# Varying an antibody Fv against antibiotic biosynthesis monooxygenase

Our target is antibiotic biosynthesis monooxygenase from Actinomycetes: MSVRIVLEMRVLDSCEPADFLREWDNVSKAVATFSGNLGQALGRSLLDDRIFFVTSDWIDEPSFRAFETSERQDELTAGLRSLRASARMNVQQILIEHKGDRP

We start from this antibody Fv, with each chain numbered sequentially: VH: QVQLVESGGGLIQPGGSLRLSCAASGFTISKVDLSWVRQAPGKGLEWVSVIWAGGRTNYADSVKGRFTISRDNSKNTLYLQMNSLRAEDTAVYYCARLQGYFEPFRYWGQGTLVTVSS VL: QSALTQPPSASGSPGQSVTISCTGTSSDFDDDSYFSWYQQHPGKAPKLMIYEDSERLSGVPDRFSGSKSGNTASLTVSGLQAEDEADYYCSSYVFSLRAWVFGGGTKLTVL

Every structure and outcome we discuss is a computational prediction, and none comes from an experiment.

## 1. Tyrosine in place of VH Leu98

With tyrosine in place of VH Leu98, predicted affinity is compromised relative to the parent sequence, meaning the best design so far. This CDR-H3 leucine only grazes the target's Asp74, and the variant has no reliable modelled placement, so the contacts explain little. Perhaps the larger ring disturbs the loop itself. We keep the leucine.

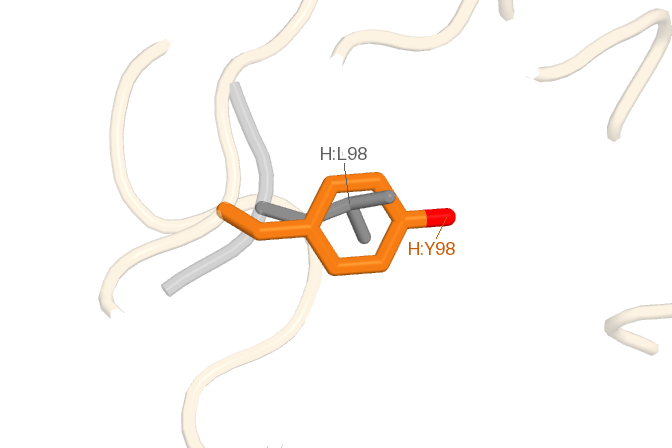
Tyrosine (orange) in place of VH Leu98 (gray), overlaid on the parent's pose; target residues, blue in the close-ups, are too distant to appear here. In every panel, a dashed line is a polar contact in that particular model; the discussion ignores those that don't recur across predictions.

## 2. Lysine in place of VL Tyr51

With lysine in place of VL Tyr51, the design is predicted to rank far below the parent sequence as a binder. Although it belongs to the framework, this tyrosine lies against the target's helical Glu68 and Thr69 and hydrogen-bonds to Glu68. You might expect lysine to suit a glutamate, but no convincing complex emerges. A flexible charged chain probably cannot stand in for the flat ring and its hydroxyl, and the tyrosine stays.

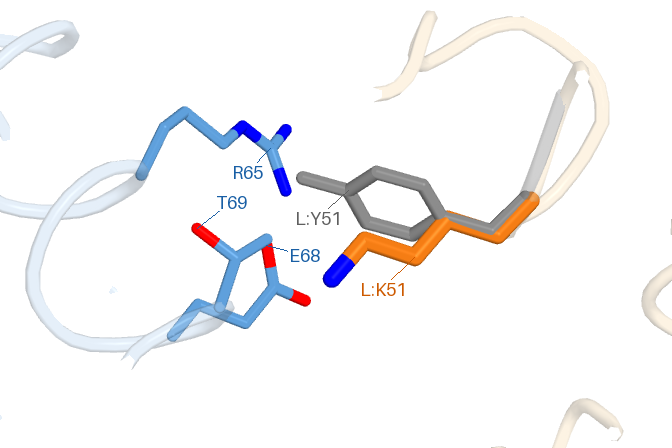
Lysine in place of VL Tyr51, overlaid on the parent's pose beside target Arg65, Glu68 and Thr69.

## 3. Proline in place of VL Phe95

The predicted effect on binding of proline in place of VL Phe95 is strongly negative. From CDR-L3, the phenylalanine covers target residues Arg84 through Ala87, where a loop runs into a strand. How the variant would sit is uncertain. Proline removes that broad surface and constrains the backbone, and either could matter. We keep the parent sequence.

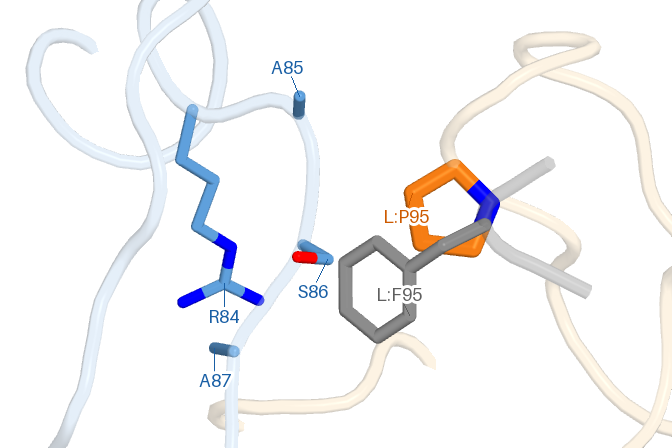
Proline in place of VL Phe95, with target Arg84, Ala85, Ser86 and Ala87.

## 4. Arginine in place of VH Gln99

The variant with arginine in place of VH Gln99 is predicted to bind far less tightly than the parent sequence. This CDR-H3 glutamine hydrogen-bonds to the backbone of target Ser70 and rests against Asp74. Despite the acidic neighbourhood, arginine yields no dependable binding geometry. The site seems to need a particular length and hydrogen-bond direction more than an opposite charge, and the glutamine remains.

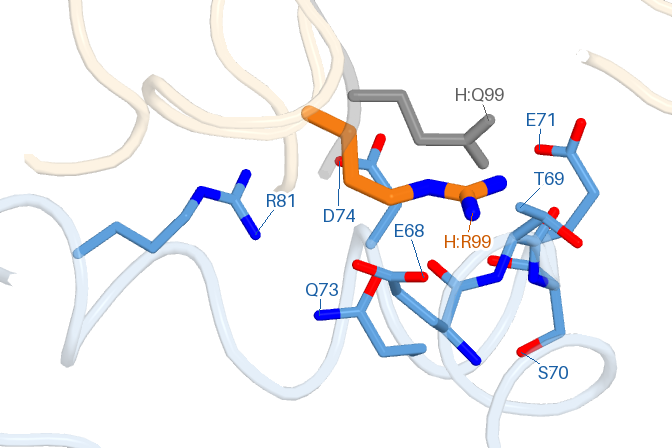
Arginine in place of VH Gln99, overlaid on the parent's pose near target Thr69, Ser70, Glu71 and Asp74.

## 5. Lysine in place of VH Arg56

Relative to the parent sequence, lysine in place of VH Arg56 greatly weakens the modelled association. The arginine, in CDR-H2, donates a hydrogen bond to the backbone of target Ser82. Lysine preserves the charge, yet the variant cannot be placed with any certainty. We can infer that arginine's reach or its flat guanidinium group matters, and we retain it.

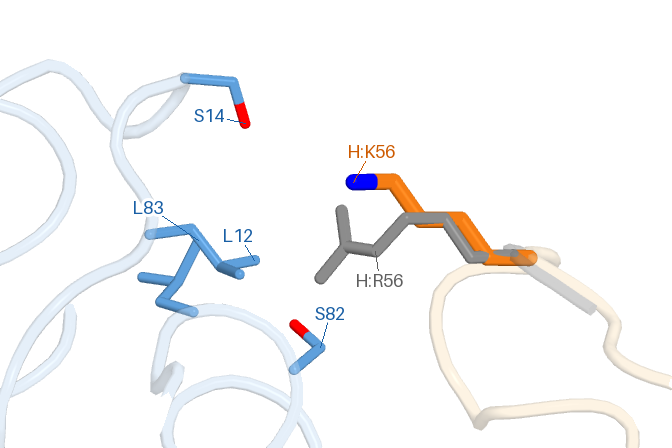
Lysine in place of VH Arg56, with target Leu12, Ser14, Ser82 and Leu83.

## 6. Arginine in place of VL Glu55

Predicted affinity falls with arginine in place of VL Glu55. This CDR-L2 glutamate has mixed surroundings: it sits near the target's like-charged Glu61, but leans on Arg65 and forms a salt bridge with it. Reversing the charge presumably trades that bridge for repulsion, though we have no trustworthy arrangement of the variant to check. The glutamate stays.

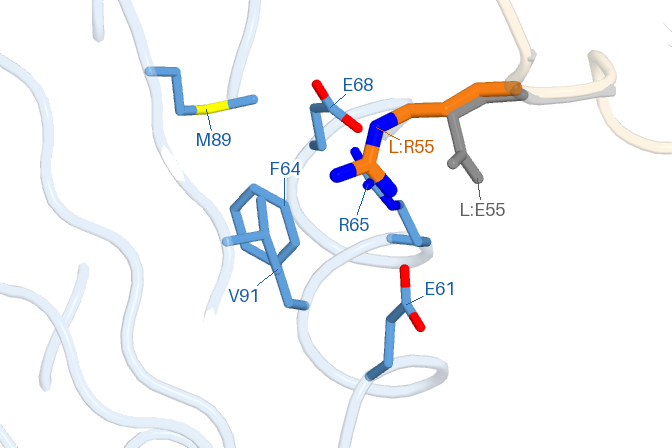
Arginine in place of VL Glu55, overlaid on the parent's pose near target Glu61, Arg65 and Glu68.

## 7. Glycine in place of VH Asp33

With glycine in place of VH Asp33, predicted binding ranks far below that of the parent sequence. The aspartate, in CDR-H1, makes a salt bridge with Arg81 on a target helix, while the variant finds no well-defined position. Glycine removes the whole side chain and loosens the backbone, so we cannot single out the charge; an unfilled space or a floppier loop could be responsible. We leave this replacement behind.

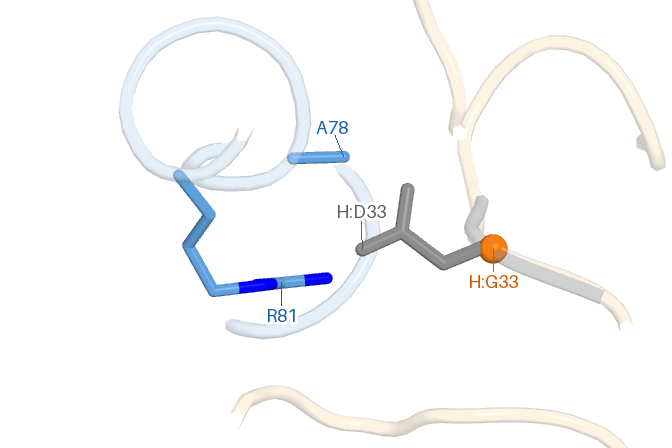
Glycine in place of VH Asp33, overlaid on the parent's pose beside target Ala78 and Arg81.

## 8. Isoleucine in place of VH Phe102

The computed effect on binding of isoleucine in place of VH Phe102 is roughly neutral. The CDR-H3 phenylalanine lies along the target strand at Ala87, Arg88 and Met89. The variant, however, docks differently, with isoleucine just brushing target Asp25. A similar ranking therefore does not show that isoleucine does the same job, and we keep the phenylalanine.

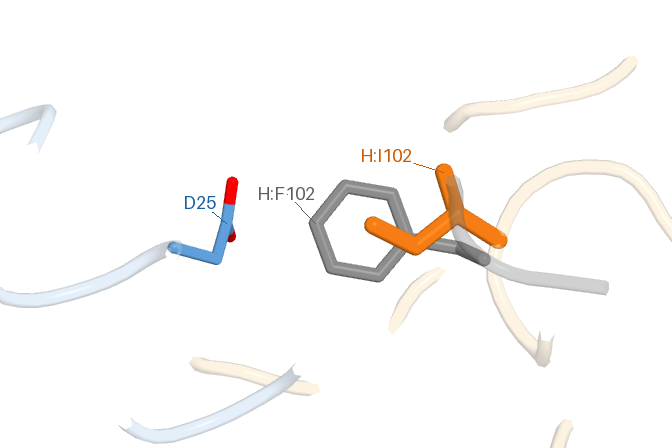
Isoleucine in place of VH Phe102, with the parent laid onto the new pose near target Asp25.

## 9. Tyrosine in place of VL Phe95

The variant with tyrosine in place of VL Phe95 is expected to bind much less tightly than the parent sequence. We add only a hydroxyl to the ring that covers target Arg84 through Ala87, yet the modelled complex becomes unreliable. The contacts do not tell us why, although there may be no room for a longer ring system. Phenylalanine stays.

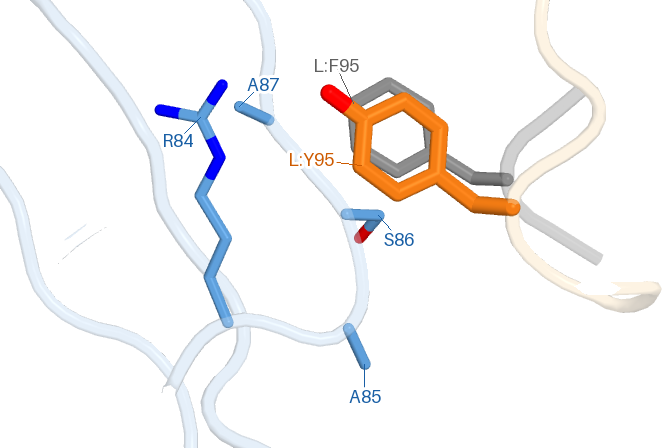
Tyrosine in place of VL Phe95, with target Arg84 through Ala87.

## 10. Arginine in place of VH Gly100

Compared with the parent sequence, arginine in place of VH Gly100 sharply weakens the predicted association. This CDR-H3 glycine makes only glancing contact with target Gln73, Asp74 and Arg81, and the variant has no settled placement. A long side chain may crowd those neighbours, or the loop may need a backbone shape that glycine adopts easily. We keep the glycine.

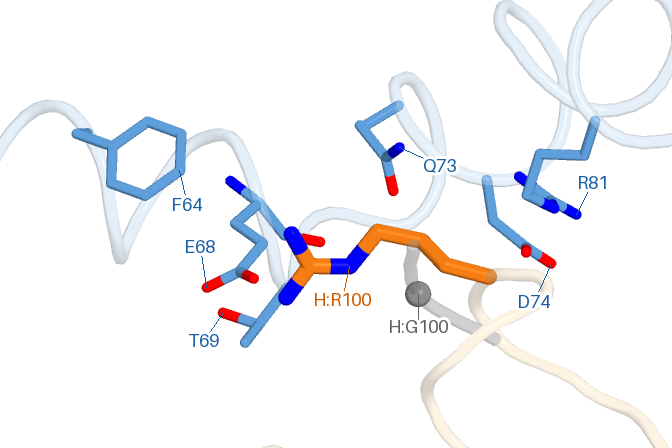
Arginine in place of VH Gly100, overlaid on the parent's pose near target Gln73, Asp74 and Arg81.

## 11. Asparagine in place of VH Tyr101

Predicted affinity improves with asparagine in place of VH Tyr101. The CDR-H3 tyrosine presses against target Phe64, Gln73 and Met89, while its backbone hydrogen-bonds to Arg84. Asparagine gives up the ring's contacts but keeps the backbone bond, adds a side-chain hydrogen bond to Arg84 and touches target Leu7.

Nearby, VH Gln99 now meets target Thr69, and the backbone of VH Gly100 hydrogen-bonds to target Arg81. The smaller polar residue may let the whole loop seat better. This variant becomes the parent sequence.

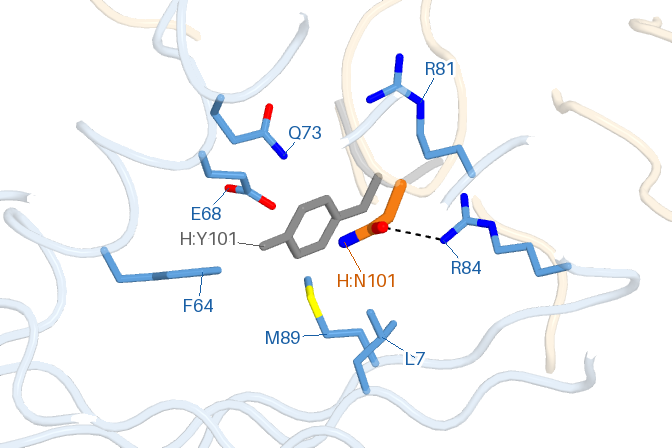
Asparagine in place of VH Tyr101, with target Leu7, Phe64, Gln73, Arg81, Arg84 and Met89.

## 12. Leucine in place of VH Gly54

With leucine in place of VH Gly54, predicted binding ranks about level with the new parent sequence. The CDR-H2 glycine has no consistent contact, whereas leucine reaches the target helix at Gly79 and Ser82. The backbone of VH Gly100 also gains a hydrogen bond to target Asp74. These additions bring no clear benefit, possibly because loop strain offsets them, and we do not carry the leucine forward.

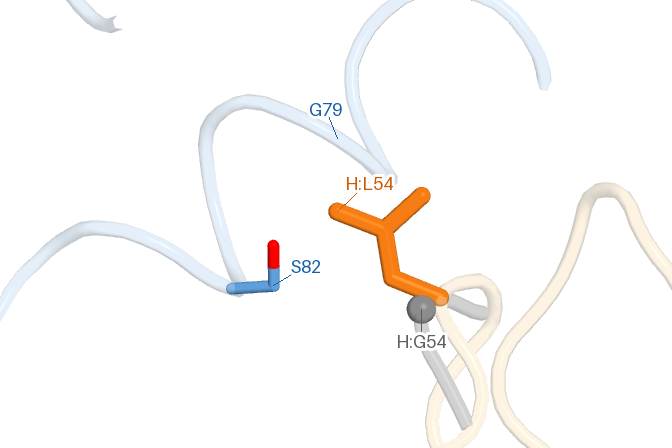
Leucine in place of VH Gly54, with target Gly79 and Ser82.

## 13. Aspartate in place of VL Phe95

The modelled effect on binding of aspartate in place of VL Phe95 is negative. Aspartate touches target Ser86 and hydrogen-bonds to the backbone of Ala87, but gives up the ring's wider coverage of Arg84 through Ala87. Elsewhere, VH Gln99 no longer rests on target Thr69, and VH Asn101 loses target Leu7. The new bond apparently cannot repay the lost surface, so we keep phenylalanine.

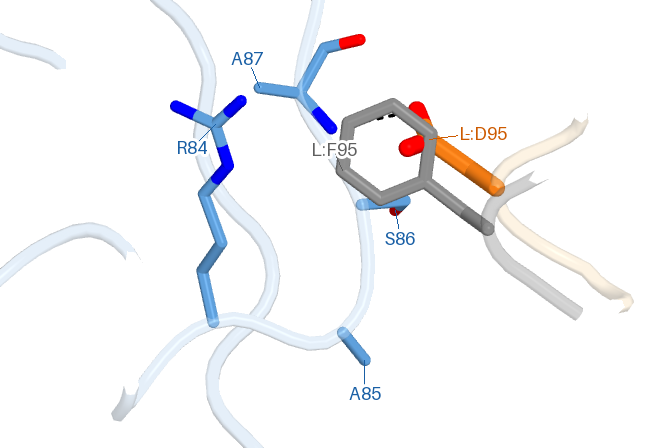
Aspartate in place of VL Phe95, with target Arg84 through Ala87.

## 14. Asparagine in place of VH Lys31

The variant with asparagine in place of VH Lys31 is predicted to bind less tightly than the parent sequence. Either residue at this CDR-H1 position lies against the target's helical Glu75, so the contacts alone do not explain the difference. Lysine may benefit from a general attraction to that acidic surface, even without a salt bridge. It stays.

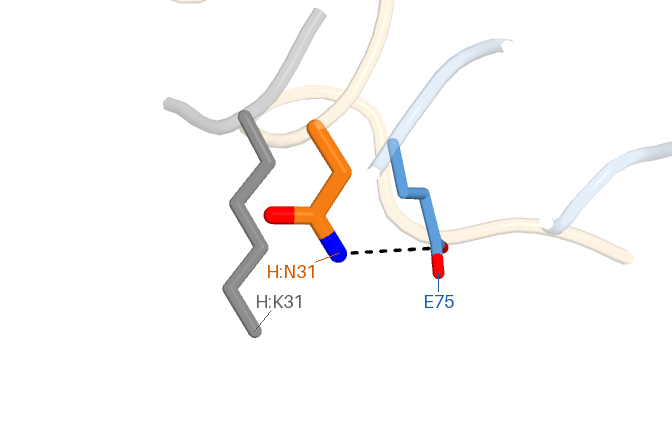
Asparagine in place of VH Lys31, with target Glu75.

## 15. Arginine in place of VH Gln99, alongside VH Asn101

Relative to the parent sequence, which now carries VH Asn101, arginine in place of VH Gln99 again greatly weakens the computed association. Here glutamine hydrogen-bonds to the backbones of target Thr69 and Ser70 and nestles against Thr69 and Asp74. Arginine leaves the binding geometry unresolved. The same result in both backgrounds suggests a close fit for glutamine, which we retain.

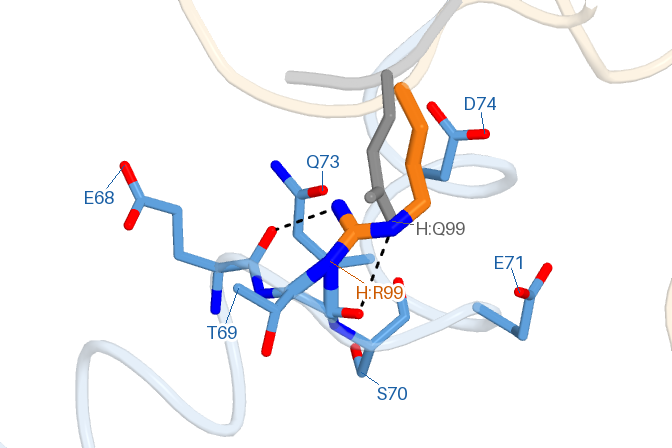
Arginine in place of VH Gln99, with target Thr69, Ser70, Glu71 and Asp74.

## 16. Lysine in place of VH Asn101

Predicted affinity is severely compromised by lysine in place of VH Asn101. Asparagine touches target Leu7 and hydrogen-bonds to Arg84 through both backbone and side chain; with lysine, no credible complex appears. Lysine is longer, its side chain cannot accept a hydrogen bond, and its charge would probably be unwelcome near target Arg81 and Arg84. We keep the asparagine.

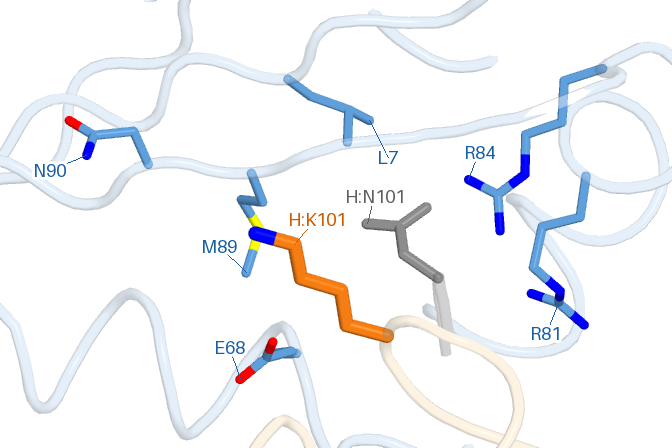
Lysine in place of VH Asn101, overlaid on the parent's pose near target Leu7, Arg81 and Arg84.

## 17. Asparagine in place of VH Asp33

With asparagine in place of VH Asp33, the design is predicted to rank far above the parent sequence as a binder. This position loses its salt bridge to target Arg81, and the asparagine settles against Ala78. Meanwhile, VH Trp52 gains contact with target Ser82, and VH Glu103 lies against target Arg81 and adds a salt bridge to Arg84. VH Asn101 loses its contact with target Leu7.

Recall how poorly glycine fares here. Together, these variants suggest that the position needs a side chain of about this size, but not its charge. A neutral amide may leave VH Glu103 freer to engage the target's arginines. We carry this replacement forward.

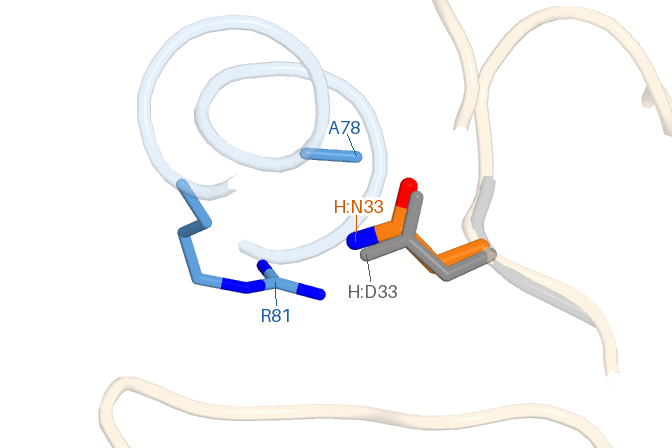
Asparagine in place of VH Asp33, with target Ala78 and Arg81.

## What this target wants from a binder

The best design overall has asparagine in place of both VH Asp33 and VH Tyr101. It is predicted to bind far better than the starting design, and its interface is modelled with confidence.

Here is its sequence: VH: QVQLVESGGGLIQPGGSLRLSCAASGFTISKVNLSWVRQAPGKGLEWVSVIWAGGRTNYADSVKGRFTISRDNSKNTLYLQMNSLRAEDTAVYYCARLQGNFEPFRYWGQGTLVTVSS VL: QSALTQPPSASGSPGQSVTISCTGTSSDFDDDSYFSWYQQHPGKAPKLMIYEDSERLSGVPDRFSGSKSGNTASLTVSGLQAEDEADYYCSSYVFSLRAWVFGGGTKLTVL

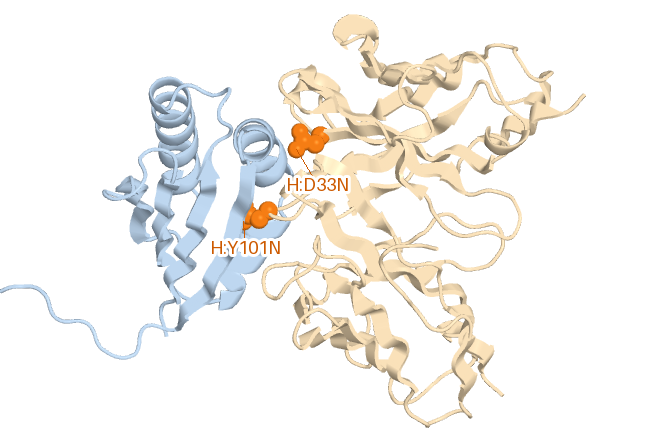
The whole final complex, with the target pale blue, the binder pale orange and the side chains that differ from the start as orange spheres.

So what do the predictions favor? At the centre, they favor a closely fitted CDR-H3: glutamine at VH 99 to bond with the backbone of target Ser70, glycine at VH 100, and a small neutral amide at VH 101 to bond with target Arg84. They favor another small amide at VH 33, against target Ala78, with VH Glu103 supplying the negative charge for target Arg81 and Arg84.

Around that centre, they favor aromatic surfaces, with VL Tyr51 on target Glu68 and Thr69, and VL Phe95 across target Arg84 through Ala87. VH Phe102 covers the adjoining strand, though its necessity is less clear. Among charged residues, they favor VH Lys31 by target Glu75, VL Glu55 opposite target Arg65, and VH Arg56, which hydrogen-bonds to target Ser14 in the final model. Other salt bridges, including VH Arg97 with target Glu71 and Asp74, and VL Asp32 with target Arg88, remain untested.

The predictions argue against long positive side chains at VH 99 through 101 or at VL 51 and 55, against tyrosine at VH 98, and against stripping VH 33 down to glycine. Even conservative replacements, such as lysine at VH 56 or tyrosine at VL 95, can be costly. On this surface, the predictions appear to reward side chains that fit their local shape and hydrogen-bonding partners, and an opposite charge nearby is not enough.